# Tuning a minibinder for an anti-sigma factor antagonist

The target is an anti-sigma factor antagonist, a type of protein that helps regulate bacterial transcription.

Target sequence: MSVAQNPLSVEVTLLRDDVALIKVQGYLDVDTATEFQHHLANQLHHGRRHFLLDLTDVPFMDSSGMNIILRVYQEVRTLPGSVHIIAPMPAVRRILDLTGVSITVPVSESAEQALALVDQPQPQPQPQPQPQSPSQS

Starting minibinder, 84 residues: PPNLTPKERETLKEYLAALKKLLPEAKKAKDLKEAVAMLAAVVGAHNVPRDVRYKSFKGMAEAEDKDDIVDFIKEEIEDVKEML

Predicted structure:
Amino acid sequence: MSVAQNPLSVEVTLLRDDVALIKVQGYLDVDTATEFQHHLANQLHHGRRHFLLDLTDVPFMDSSGMNIILRVYQEVRTLPGSVHIIAPMPAVRRILDLTGVSITVPVSESAEQALALVDQPQPQPQPQPQPQSPSQS
Amino acid sequence: PPNLTPKERETLKEYLAALKKLLPEAKKAKDLKEAVAMLAAVVGAHNVPRDVRYKSFKGMAEAEDKDDIVDFIKEEIEDVKEML
């Protein structure tokens, strides 16, 4: 018997030919990361370049989930494209802030705000280190 | 709990050892963000059970300063010992 909740639900809405709104429900962790990555890779394969990740209903995210988001960010920035996190719950938002993910991946309060960022001139490339295990400081 | 699988028990033993090594380094962290990065890396390096991962996530999200992370690690060490 599994006591696990429904671990992940992903709904994709195309706001434009190259812009996908991806609503995620459930946990983004080591157990769901492969499924999450598959959804994002599929959209990338079909030509989406701007990913609006609606995390409103994601109560928990670990490093596996964050790493998938950062991987897609790195991949699309060279195409070019973008990744935007929308409306994370407070605990998830705080972890994104504390880990520095929110410095790399913009956090917006709504899809409308994220779309406005997509329509602006692209930010200059940043010499951001890729996420990795902490080294000795 | 006595319902750990052998693999989960092995993973938790490795996690416990990593937490013990982490504690003195976390005390040296310069701020909350560095302490969180250290703890998150240790949790992420071990495929611990979901409830353990969720507890660490809550501990990091609720921490107000690096001393809260140090306290979490101390408590987590004892909690993991009790699970084993």
């Amino acid at each position: 018997m599994s006591v696990a909740q429904n671990p992940l639900s992903v709904e994709v809405t195309l706001l434009r030919d190259d812009v996908a709104l991806i609503k995620v429900q459930g946990y983004l962790d080591v157990d769901t990361a492969t499924e999450f990555q598959h959804h994002l890779a599929n959209q990338l394969h079909h030509g989406r370049r701007h990913f609006l990740l609606d995390l409103t209903d994601v109560p928990f995210m670990d490093s596996s989930g964050m790493n998938i988001i950062l991987r897609v960010y790195q991949e699309v920035r060279t195409l070019p494209g973008s990744v935007h996190i929308i409306a994370p719950m407070p605990a998830v938002r705080r972890i994104l802030d504390l880990t520095g993910v929110s410095i790399t991946v913009p956090v917006s309060e709504s899809a409308e705000q994220a779309l406005a960022l997509v329509d602006q001139p692209q930010p200059q490339p940043q010499p951001q280190p890729q996420p990795q295990s902490p080294s000795q400081s | 709990p006595p319902n750990l699988t052998p693999k989960e028990r092995e993973t938790l033993k490795e996690y416990l050892a990593a937490l013990k090594k982490l504690l003195p380094e976390a005390k040296k962290a310069k701020d909350l963000k560095e302490a969180v990065a250290m703890l998150a890396a240790v949790v992420g390096a071990h495929n611990v059970p979901r409830d353990v991962r969720y507890k660490s996530f809550k501990g990091m999200a609720e921490a107000e300063d690096k001393d809260d992370i140090v306290d979490f690690i101390k408590e987590e060490i004892e909690d993991v010992k009790e699970m084993l």

The target's site combines an acidic patch (Asp29, Asp31, Asp62) with a hydrophobic surface (Phe60, Ala91, Ile95, Leu98). The binder's helix 3 meets the acids with Arg50 and Arg53 and the hydrophobic surface with Tyr54, Phe57 and Ala61, while helix 2 covers target Leu98.

All structures and outcomes here are computed, not measured, with each effect coming from a comparison of predicted interfaces. Each trial mutates the reference, meaning the best design so far.

## Trial 1

Q: What do A37S and F57L do?

A: They are expected to hurt badly. Binder Phe57 lies against target Phe60, Ala91, Val92 and Ile95, whereas Ala37 has no lasting contact. The variant cannot be placed reliably, perhaps because leucine fills less of the ring's space.

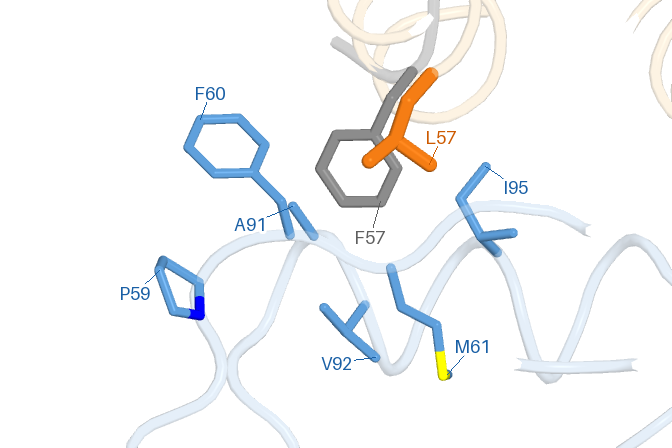
F57L, with the old side chain gray, the new one orange, and target residues including Phe60 and Ile95 blue. Here and below, any dashes link polar atoms that lie close in one sampled model; the text goes by what most predictions agree on, which may be fewer bonds.

## Trial 2

Q: How do G44A, R53Y, F57Y and M60S fare?

A: The predicted effect is strongly negative, and the binding position becomes uncertain. Binder Arg53 forms salt bridges with all three acids in the target's patch. Neutral tyrosine cannot, which may explain part of the loss.

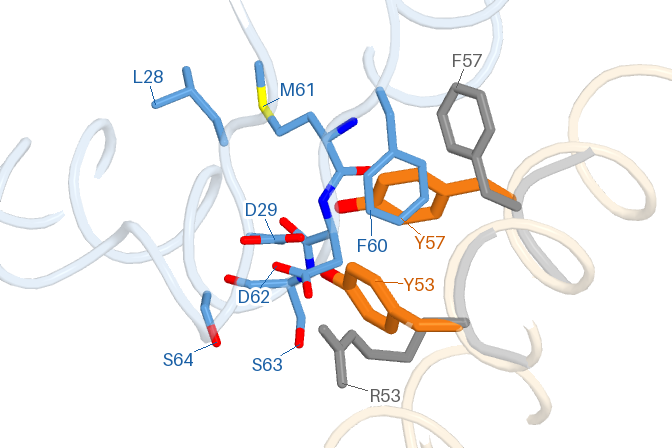
F57Y and R53Y, overlaid on the reference pose near target Asp29, Phe60 and Asp62.

## Trial 3

Q: What about V36P, A37L, Y54I and A61D?

A: This is expected to be a much weaker binder, with no dependable docking. Proline may disrupt helix 2 where Val36 meets target Leu98, and Asp61 would bring a charge to nonpolar target Ala91 and Ile95.

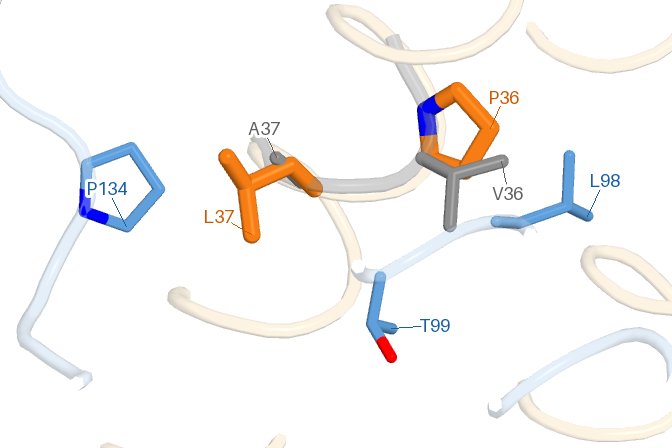
A37L and V36P, superimposed on the reference pose beside target Leu98 and Thr99.

## Trial 4

Q: What happens with Y54R and S56A?

A: The pair is inferior by the score. Binder Arg54 still meets target Phe60 and adds Tyr27, but forms no salt bridge, while position 56 stays off the interface. The binder shifts: Arg50 leaves target Tyr27, and Phe57 trades target Ala91 and Val92 for polar Asp62 and Ser63.

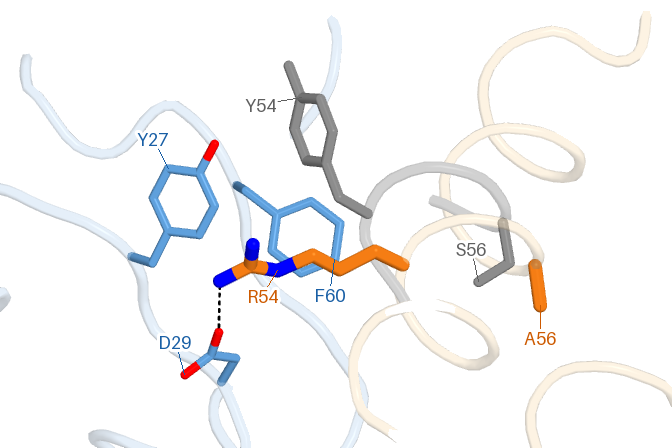
Y54R and S56A with target Tyr27, Asp29 and Phe60.

## Trial 5

Q: What do K33R and A40I do on helix 2?

A: They are predicted to boost binding greatly. Binder Arg33 keeps lysine's contact with target Leu98 and adds a hydrogen bond to the backbone of Asp97, a job suited to its guanidinium group. Ile40 brushes target Ser63 and Thr99, where alanine made no consistent contact. Either may contribute, and both enter the reference.

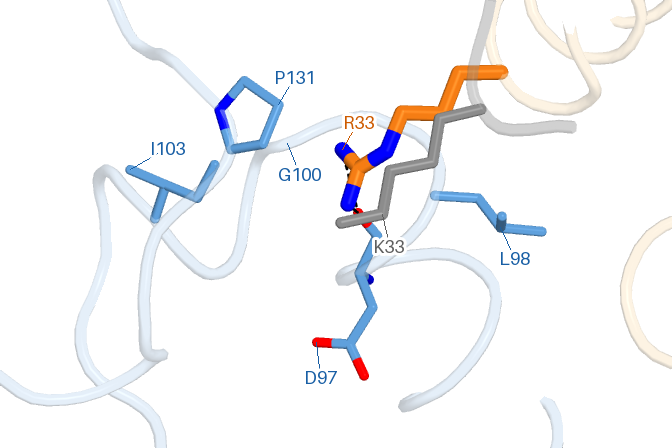
K33R beside target Asp97 and Leu98.

## Trial 6

Q: How do I40L, G44L, R50W and D51W compare?

A: They are far inferior by the score, and no convincing complex emerges. Tryptophan cannot reproduce binder Arg50's salt bridges to target Asp29 and Asp31, and Leu44 may crowd target Ser63.

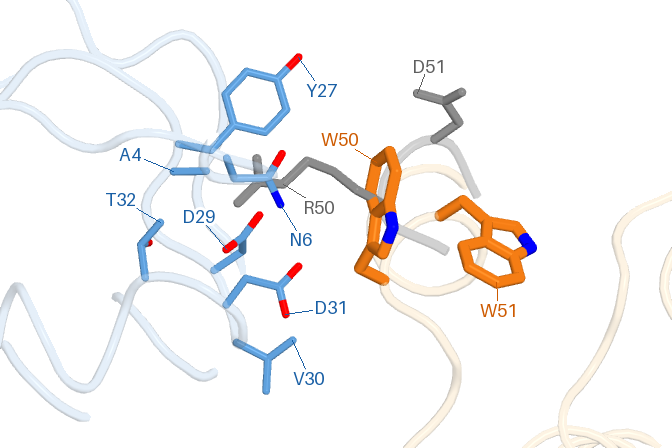
R50W and D51W near target Tyr27, Asp29 and Asp31.

## Trial 7

Q: What follows from I40S, R50Y, R53T and F57W?

A: They are predicted to diminish binding sharply. Both binder arginines facing the acidic patch disappear, a plausible cause, although the placement is too uncertain to show new contacts.

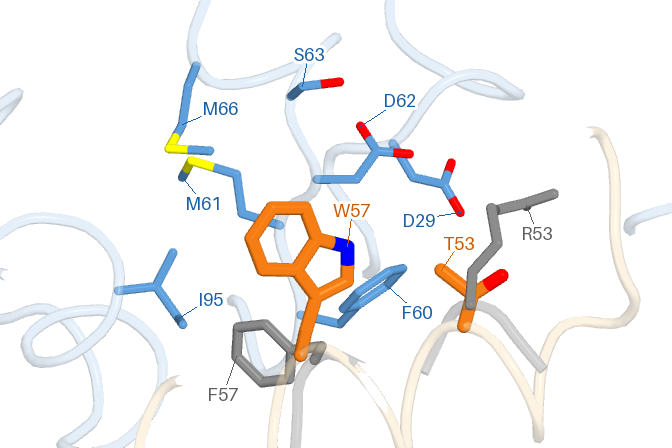
F57W and R53T, overlaid on the reference pose near target Asp29, Phe60 and Asp62.

## Trial 8

Q: What is the effect of R33K, N47P, F57W and M60L?

A: The expected result is a much weaker binder. Trp57 adds contact with target Pro59 and a hydrogen bond to Met61's backbone, and binder Leu60 settles against target Ile95. However, Lys33 loses the bond to target Asp97 and only grazes Leu98, while Pro47 gives up faint contacts with target Val30 and Asp31. Extra contacts in one place need not improve the whole.

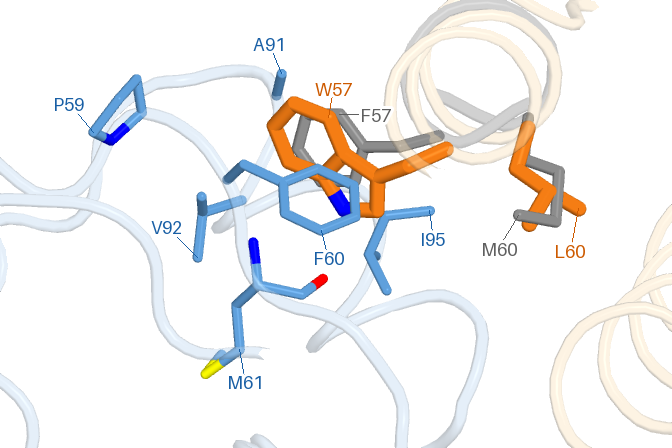
F57W and M60L with target Pro59, Phe60, Met61 and Ile95.

## Trial 9

Q: What about D51I and A63D?

A: They are expected to hurt severely, leaving no trustworthy arrangement. Binder Asp51 has no stable target contact, and Ala63, in a loop, bonds to target Arg94 through its backbone. These contacts do not explain the loss.

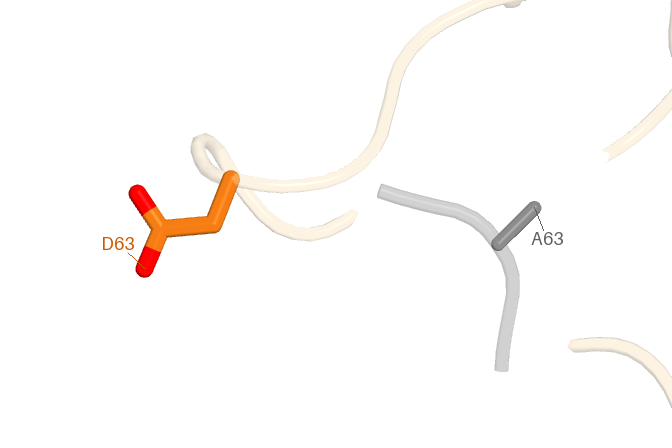
A63D, superimposed on the reference pose, with no target residue close enough to draw.

## Trial 10

Q: How do G44D, N47D, Y54R and K58E fare?

A: The predicted effect is positive. Binder Asp44 hydrogen-bonds to target Ser63, which glycine only brushed, Glu58 gains contact with target Phe60, and Asp47 falls out of contact. Arg54 lies against target Tyr27 and Phe60 and, unlike in trial 4, forms a salt bridge with Asp29.

As the binder shifts, Arg50 and Arg53 release that acid, and Arg53 bonds to target Ser63 and Ser64. The value of Y54R may therefore depend on its neighbours. All four mutations enter the reference.

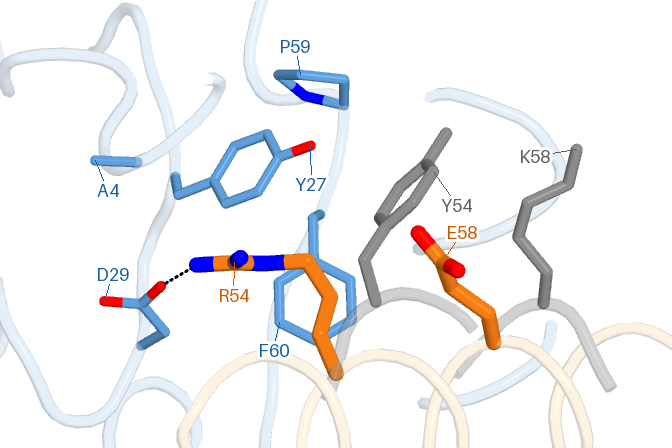
Y54R and K58E beside target Tyr27, Asp29 and Phe60.

## Trial 11

Q: What do R33A, D44Y, R53I and E64R do?

A: They are predicted to diminish binding greatly, and the docking is unresolved. The likely cost is the removal of binder side chains that bond to target Asp62, Ser63, Ser64 and the backbone of Leu98, now binder Arg33's partner.

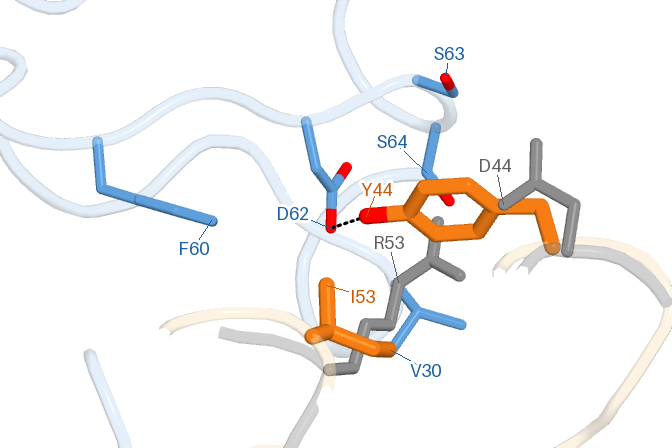
R53I and D44Y near target Asp62, Ser63 and Ser64.

## Trial 12

Q: What happens with R33K and M60R?

A: The variant is far inferior by the score. Binder Lys33 touches target Leu98 but loses the backbone hydrogen bond, while Arg60 remains as peripheral as methionine. The binder moves, restoring Arg50's bridge to target Asp29 but breaking Arg53's bonds to target Ser63 and Ser64. As in trial 8, lysine is a suspect, though not an isolated one.

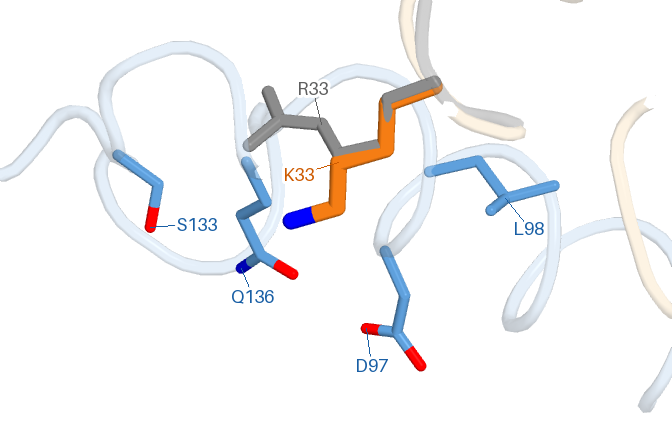
R33K near target Asp97 and Leu98, with the reference binder overlaid on the new pose.

## Trial 13

Q: How do F57Y and A63G compare?

A: The prediction is essentially unchanged. Binder Tyr57 keeps the ring against target Phe60, Asp62 and Ile95 and hydrogen-bonds to Ser63, while Arg53 loses target Ser64. Gly63 retains the backbone bond to target Arg94, which needs no side chain. Neither mutation is kept.

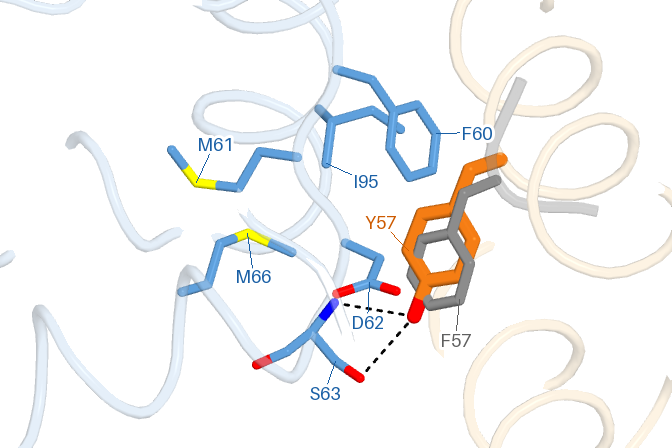
F57Y among target Phe60, Asp62, Ser63 and Ile95.

## Trial 14

Q: What about L32A, R53I, R54F and A61S?

A: The predicted effect is strongly negative. Binder Ile53 and Phe54 still touch target Asp62 and Asp29, respectively, but form no salt bridges, suggesting that merely covering these acids is insufficient. The shorter Ala32 hardly reaches target Leu98, and Ser61 exchanges target Arg94 for Ile95.

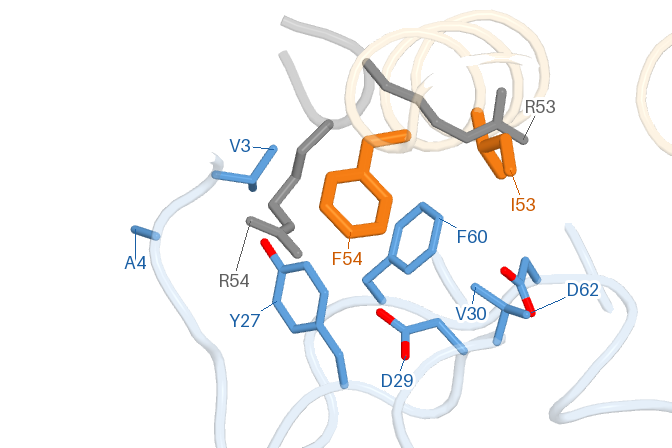
R54F and R53I with target Tyr27, Asp29, Phe60 and Asp62.

## Trial 15

Q: What follows from E58D and E64L?

A: Predicted binding stays about level. Binder Asp58, though shorter, still reaches target Phe60, and Leu64 skims target Arg94 as glutamate does. The reference stands.

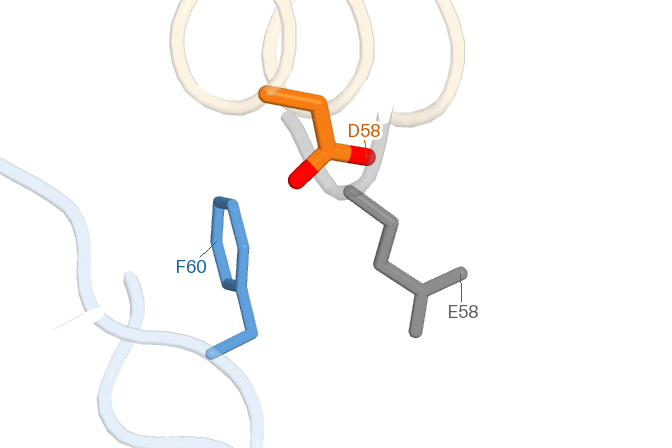
E58D beside target Phe60.

## Trial 16

Q: What is the effect of D44T and E64V?

A: They are expected to hurt considerably. Binder Thr44 still hydrogen-bonds to target Ser63, and Val64 still grazes target Arg94. Arg50 loses target Val30 and Arg53 loses target Ser64, though the latter loss is tolerated in trial 13. Aspartate's charge may matter, but the contacts leave the size of the drop unexplained.

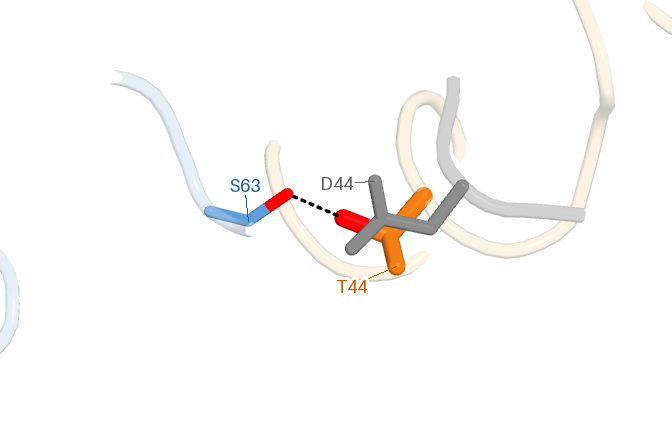
D44T beside target Ser63.

## Trial 17

Q: How do R33H and E64A fare?

A: The predicted effect is roughly neutral. Binder His33 preserves both the packing on target Leu98 and the bond to its backbone, suggesting that this bond matters more than a positive charge. Position 64 stays marginal, and neither mutation is carried forward.

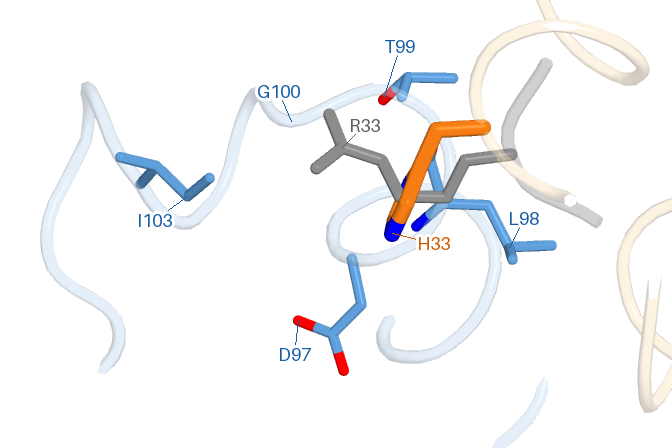
R33H near target Asp97, Leu98 and Thr99.

## Trial 18

Q: What do L32M, R54D, F57N and A61Y do?

A: This is expected to be a far weaker binder, with no credible placement. Binder Asp54 may repel target Asp29, Asn57 lacks the ring that meets target Phe60 and Ile95, and Tyr61 may be too bulky beside target Ala91.

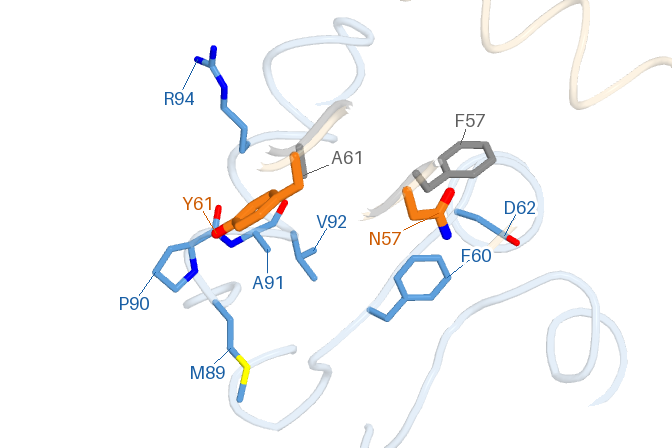
F57N and A61Y, overlaid on the reference pose near target Phe60, Ala91 and Arg94.

## What this target wants

The best design comes from trial 10 and is expected to be a much stronger binder than the start. It carries K33R, A40I, G44D, N47D, Y54R and K58E.

Final sequence: PPNLTPKERETLKEYLAALKKLLPEAKKAKDLREAVAMLIAVVDAHDVPRDVRRKSFEGMAEAEDKDDIVDFIKEEIEDVKEML

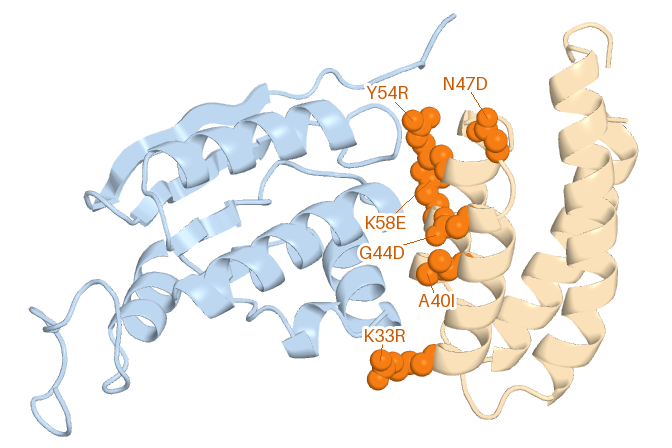
The final complex, with the target pale blue, the binder pale orange and side chains that differ from the start as orange spheres.

Since mutations always come in groups, individual preferences are inferences. On helix 3, the predictions favor binder Arg50, Arg53 and Arg54, paired with target Asp31, Asp62 and Asp29, respectively. They also favor phenylalanine or tyrosine at binder position 57, against target Phe60 and Ile95, and a small alanine at 61.

On helix 2, they favor hydrophobic Leu32 and Val36 around target Leu98, arginine or histidine at 33 to bond to its backbone, and Asp44 facing target Ser63. The binder tolerates aspartate at 58, glycine at 63, and leucine or alanine at 64.

The predictions argue against removing the helix 3 arginines that face the acids, losing the ring at 57, putting lysine at 33, or placing proline within helix 2.